Scientist: The target is a DUF3846 domain-containing protein from Arcicella, possibly just one domain of it.

Target sequence: MAKKIKALFIDVVKQTVTPIEIKNKFSEYYPLLECQIIEPIYLENSDVIYIDEEGLLCEQEGYFRLKGYPQVYAGHGLVIGTELNKQNEKDDGNCLSTLQDILNLIIFLRPNEVSGDDIEPFFEFIPYN

The starting minibinder has 79 residues: MTKPARRLKEEIERALKRFDALEPGMELLVMVGGPLLAAAVKILRSDPRYNVTVLPPDESGDPNVRTIQVRRADDEEAQ

A model of the two together, with the target as the first chain:
Amino acid sequence: MAKKIKALFIDVVKQTVTPIEIKNKFSEYYPLLECQIIEPIYLENSDVIYIDEEGLLCEQEGYFRLKGYPQVYAGHGLVIGTELNKQNEKDDGNCLSTLQDILNLIIFLRPNEVSGDDIEPFFEFIPYN
Amino acid sequence: MTKPARRLKEEIERALKRFDALEPGMELLVMVGGPLLAAAVKILRSDPRYNVTVLPPDESGDPNVRTIQVRRADDEEAQ
Repeated sequence: MAKKIKALFIDVVKQTVTPIEIKNKFSEYYPLLECQIIEPIYLENSDVIYIDEEGLLCEQEGYFRLKGYPQVYAGHGLVIGTELNKQNEKDDGNCLSTLQDILNLIIFLRPNEVSGDDIEPFFEFIPYN
Repeated sequence: MTKPARRLKEEIERALKRFDALEPGMELLVMVGGPLLAAAVKILRSDPRYNVTVLPPDESGDPNVRTIQVRRADDEEAQ
């Protein structure tokens, strides 16, 4: 049974972060993130930020970066916590991050502020036998 | 194609050019953020010269970085 949890909504159009309450199920997340498939960004405090998994493949109205993370992210974000249920399985829960934590972490970008330099793939050439 | 996707393709093609010049027995690891994984795999698998394997996430590493293993198909057939 889905329950309401406390989350933080990252709005890249308004460039705001706001507290919200939302049911902890993906059917509630998709309309908010305006996407059909989501991907987590894992934070050090066990929170995740759900984003549009395919956001970088389309033109977007807004973007953001996270300080200490190597690449830009496209579209809105949803900061969600992680908890264990009674079956000791991971479930979405109340976020641990405060509004100020996210505001200190985030850098909003307009489309004209994003360049190819915001993409940082890494390559290694290694012997394998 | 968006600017991020175009840049990703350019960087991968540059890396593959370096890779093709290396001796047999070398592999290329391509490391990208999760949102770029599908795009990187598509680019790499469009070229049949390469065997492309998405590695499982490493619990001891950065969970936000995904790794794709690339080996030259000719090198593996010779083994």

Where does it sit?

Colleague: Its first strand pairs with the target's strand from Phe122 to Ile126, while its helices and loops reach patches around the target's Leu56, Tyr73 and Tyr42. Every structure and outcome here is a prediction, with no affinity measurement behind it.

Scientist: Each round alters the parent, the best binder so far. The first combines L28F and G33E in the pairing strand. Leu28 rests on the target's Phe123 and Phe125, and Gly33 grazes its Gln71.

Colleague: The pair ranks higher and becomes the parent. Phe28 keeps both aromatic partners, while Glu33 lies against the target's Gln71 and Tyr73, hydrogen-bonding to the latter. Either substitution could be responsible.

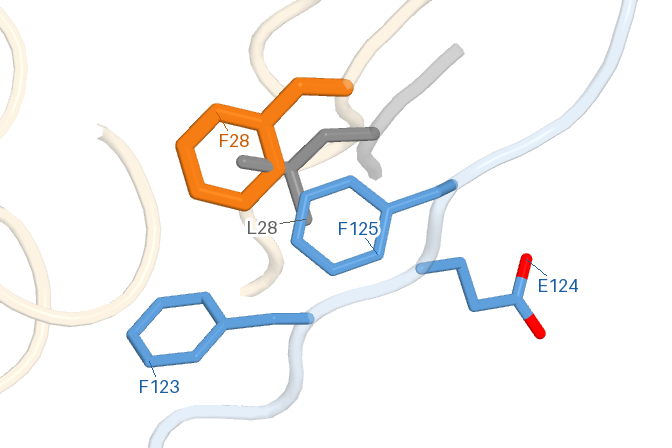
L28F beside the target's Phe123 and Phe125, with the old side chain gray, the new orange and target residues blue. These views use one predicted model apiece and draw its polar contacts as dashes; the text follows the consensus of the predictions, so the two can differ.

Scientist: Next, E33D shortens that glutamate, and A38E replaces a second-helix alanine brushing the target's Glu53.

Colleague: Together they rank far lower, and no reliable pose emerges. Aspartate may fall short of the target's Tyr73, or the binder's Glu38 may repel Glu53.

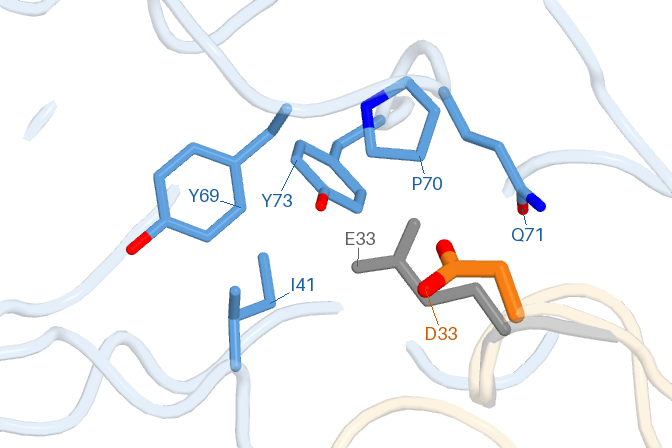
E33D laid onto the parent's pose, near the target's Gln71 and Tyr73.

Scientist: What about T2S? The binder's loop residue Thr2 touches the target's Leu56 and Cys58, hydrogen-bonding to the Leu56 backbone.

Colleague: It is predicted to be neutral, so the parent stays. Ser2 loses Cys58 but keeps the hydrogen bond, suggesting the methyl group is dispensable.

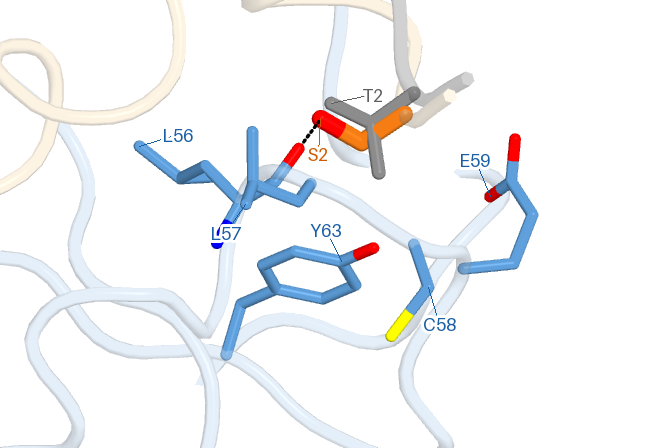
T2S near the target's Leu56 and Cys58.

Scientist: And S60D, at a loop serine with no lasting target contact?

Colleague: The ranking is essentially unchanged. Aspartate finds no steady partner either, which probably explains it.

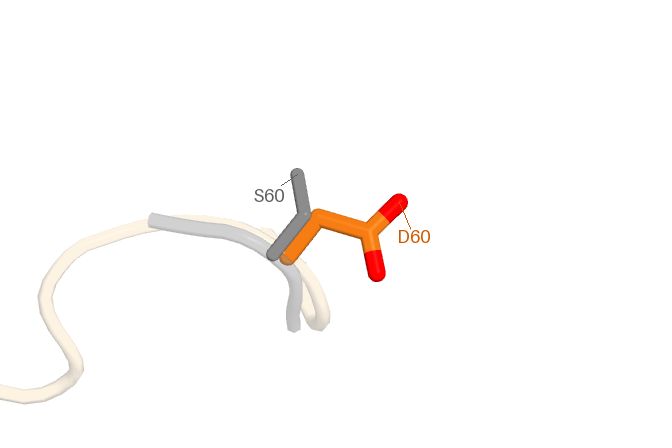
S60D, with no target residue close enough to draw.

Scientist: L36S alters the second helix, where Leu36 meets the target's Leu56, Gln71 and Ile119.

Colleague: It is predicted to bind better and is carried forward. Ser36 hydrogen-bonds to Gln71, and the binder's Pro4 and Leu8 pick up Ile119. A small polar group may suit the glutamine while letting the first helix settle.

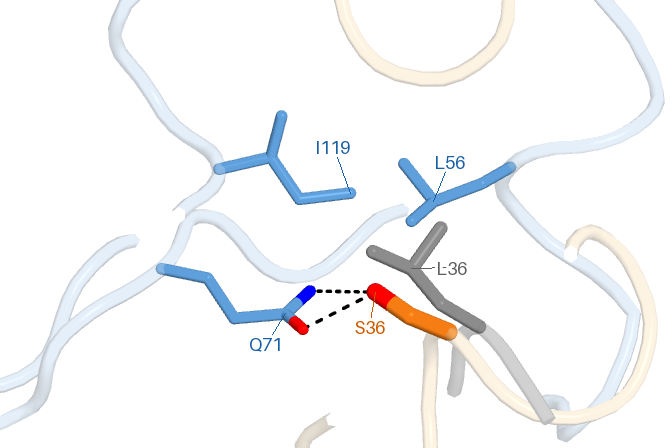
L36S among the target's Leu56, Gln71 and Ile119.

Scientist: In the same helix, Ala39 only skims the target's Leu57. How does A39L fare?

Colleague: It ranks lower. Leu39 does press against Leu57, so the contacts don't explain the drop.

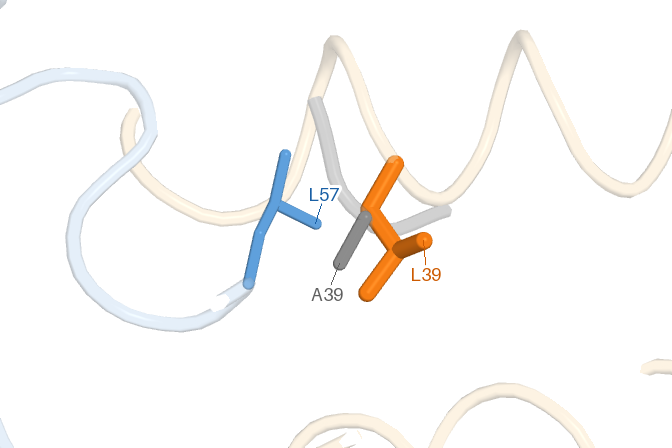
A39L beside the target's Leu57.

Scientist: Then L29F? The binder's Leu29 pairs through its backbone with the target's Glu124 and leans on its Ile126.

Colleague: That is predicted to be deleterious. Phe29 keeps both interactions, but the binder's Glu27 loses its side-chain contact with Ile126, perhaps crowded out by the ring.

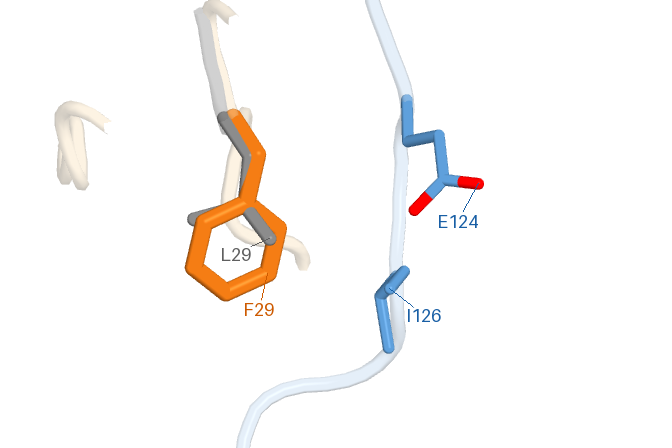
L29F with the target's Glu124 and Ile126.

Scientist: E11L changes a first-helix glutamate lying against the target's Phe123.

Colleague: It ranks about level with the parent, which stays. Leu11 adds the target's Pro121, but the binder's Arg7 loses its salt bridge to the target's Asp117. Those effects may cancel.

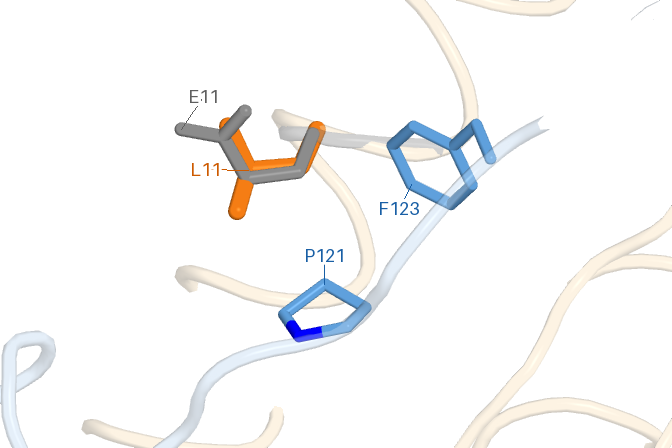
E11L near the target's Pro121 and Phe123.

Scientist: The binder's Val30, in the pairing strand, also touches that Phe123. What does V30E do?

Colleague: The variant is predicted to bind worse. Glu30 still reaches the ring, but burying a charge there is probably costly, and glutamate favors strands less than valine does.

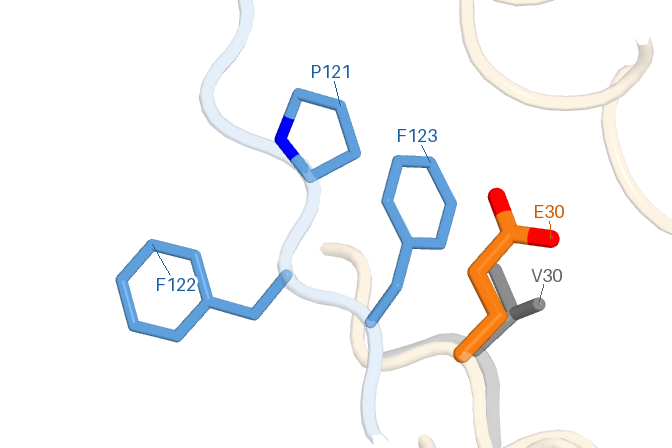
V30E beside the target's Phe122 and Phe123.

Scientist: Now F19V with M26L. First-helix Phe19 contacts the target's Phe125, and Met26, in the strand, spans its Phe125, Ile126 and Pro127.

Colleague: These rank much lower. Val19 still touches Phe125, but Leu26 retains only Pro127, and the binder's Leu22 leaves Phe125. Thinner packing there may be the cause, though neither substitution can be singled out.

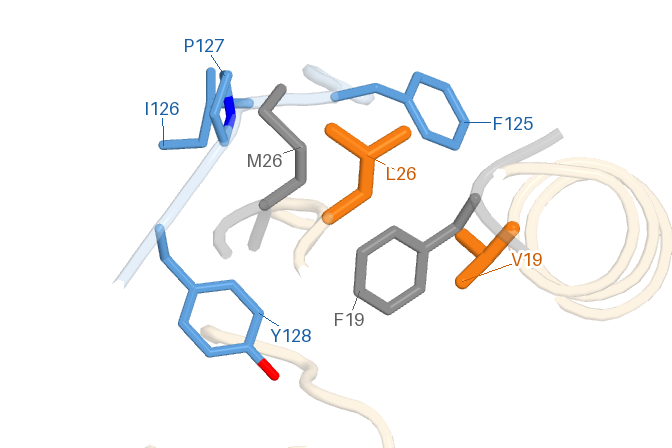
F19V and M26L near the target's Phe125, Ile126 and Pro127.

Scientist: How about M1R with G25Y, both in loops? Met1 glances off the target's Leu57 and Glu59, and Gly25 makes a backbone hydrogen bond with its Tyr128.

Colleague: The combination is predicted to be strongly deleterious. Arg1 only grazes Leu57, while Tyr25 keeps the bond and adds packing against Tyr128. The contacts don't account for it; possibly the loop needs a backbone shape that glycine adopts easily.

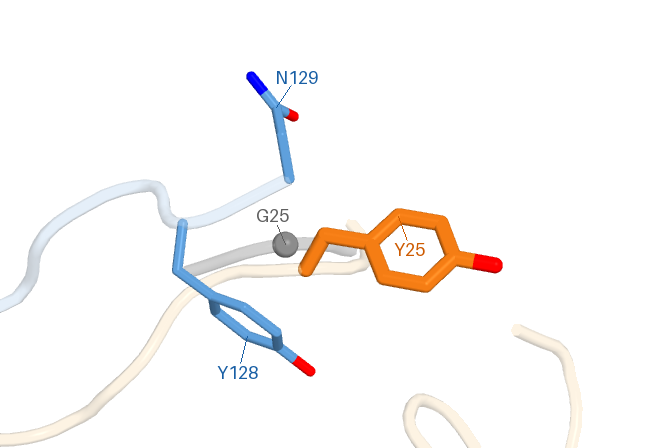
G25Y next to the target's Tyr128 and Asn129.

Scientist: V30K puts a positive charge in place of the valine against the target's Phe123.

Colleague: It ranks far lower, and the model cannot place the binder confidently. Since both charges fare poorly, this position probably needs a nonpolar side chain.

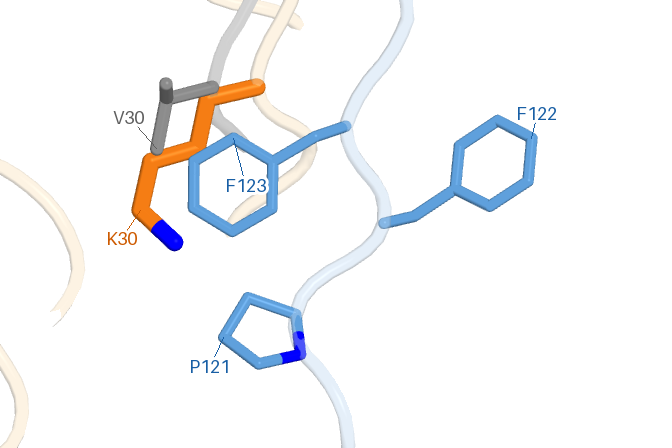
V30K near the target's Phe122 and Phe123.

Scientist: And R18K, where the first helix's Arg18 lies along the target's Phe125?

Colleague: The prediction is neutral, and arginine stays. Lys18 keeps the contact, presumably because either long side chain can cover the ring.

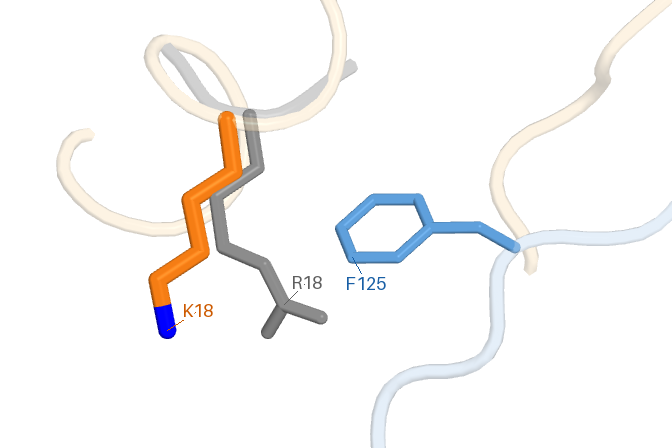
R18K beside the target's Phe125.

Scientist: N64D alters a binder loop. Asn64 nestles against the target's Tyr42 and hydrogen-bonds to its backbone.

Colleague: It is predicted to bind far worse, with no trustworthy pose. Asparagine's amide can donate a hydrogen bond and aspartate's carboxylate cannot, so the substitution may leave a charge facing a backbone carbonyl.

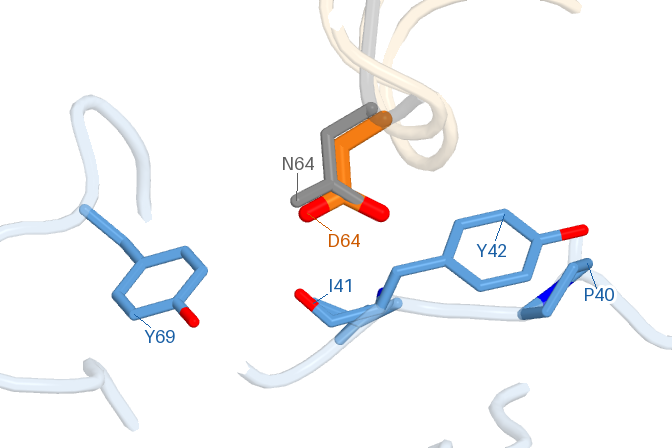
N64D laid onto the parent's pose, near the target's Ile41 and Tyr42.

Scientist: What of F19L alone, at the phenylalanine touching the target's Phe125?

Colleague: It is predicted to be beneficial and becomes the parent. Leu19 hardly reaches Phe125, but the binder's Ala39 and Lys42 gain the target's Leu57. Those contacts also appear in the much lower-ranking F19V and M26L variant, so they don't explain the gain. Leucine may simply fit the binder's helix better.

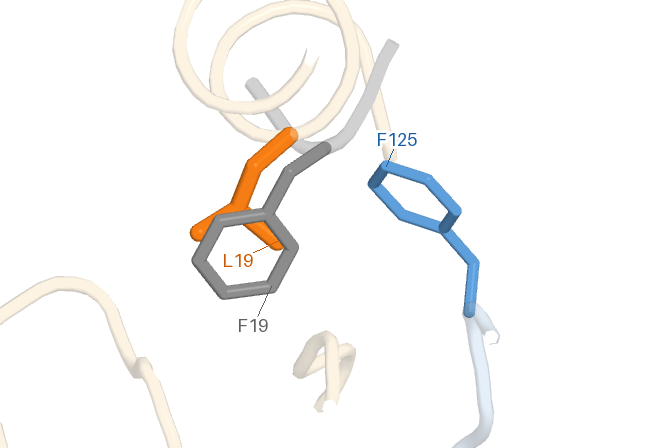
F19L near the target's Phe125.

Scientist: And M26I? In this parent, Met26 touches the target's Ile126 and Pro127.

Colleague: It ranks about the same, so methionine stays. Ile26 keeps both and adds the target's Phe125, while the binder's Glu11 loses the target's Pro121, perhaps an even trade.

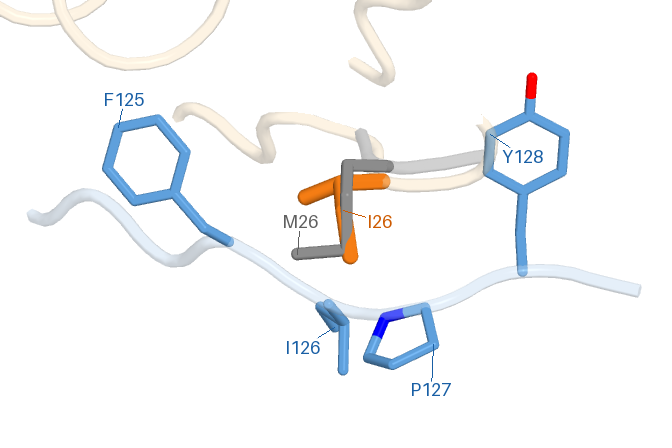
M26I with the target's Phe125, Ile126 and Pro127.

Scientist: Which design is best overall?

Colleague: The one carrying L28F, G33E, L36S and F19L. It ranks far higher than the start, with a confidently predicted interface.

Final sequence: MTKPARRLKEEIERALKRLDALEPGMEFLVMVEGPSLAAAVKILRSDPRYNVTVLPPDESGDPNVRTIQVRRADDEEAQ

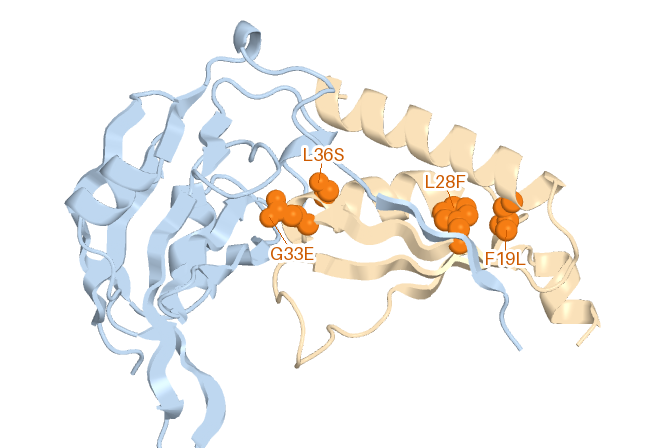
The final complex, with the target pale blue, the binder pale orange and side chains differing from the start as orange spheres.

Scientist: So what does this target want from a binder?

Colleague: The predictions favor backbone pairing of binder residues 25 to 31 with the target's Phe122 to Tyr128, plus nonpolar cover for its Phe123 and Phe125, here from the binder's Phe28, Val30 and first helix. On the binder, leucine is preferred to phenylalanine at 19 and 29.

They also favor particular polar partners: the binder's Ser36 for the target's Gln71, and Asn64 for its Tyr42 backbone. The binder's Glu33 suits the target's Tyr73, though it is never tested apart from Phe28. Binder positions 2, 11, 18 and 60 tolerate the substitutions tried, and 26 accepts isoleucine.

They disfavor charge at binder position 30, aspartate at 64 and leucine at 39, along with the pairs E33D with A38E, F19V with M26L, and M1R with G25Y. Extra contact alone does not guarantee better predicted binding.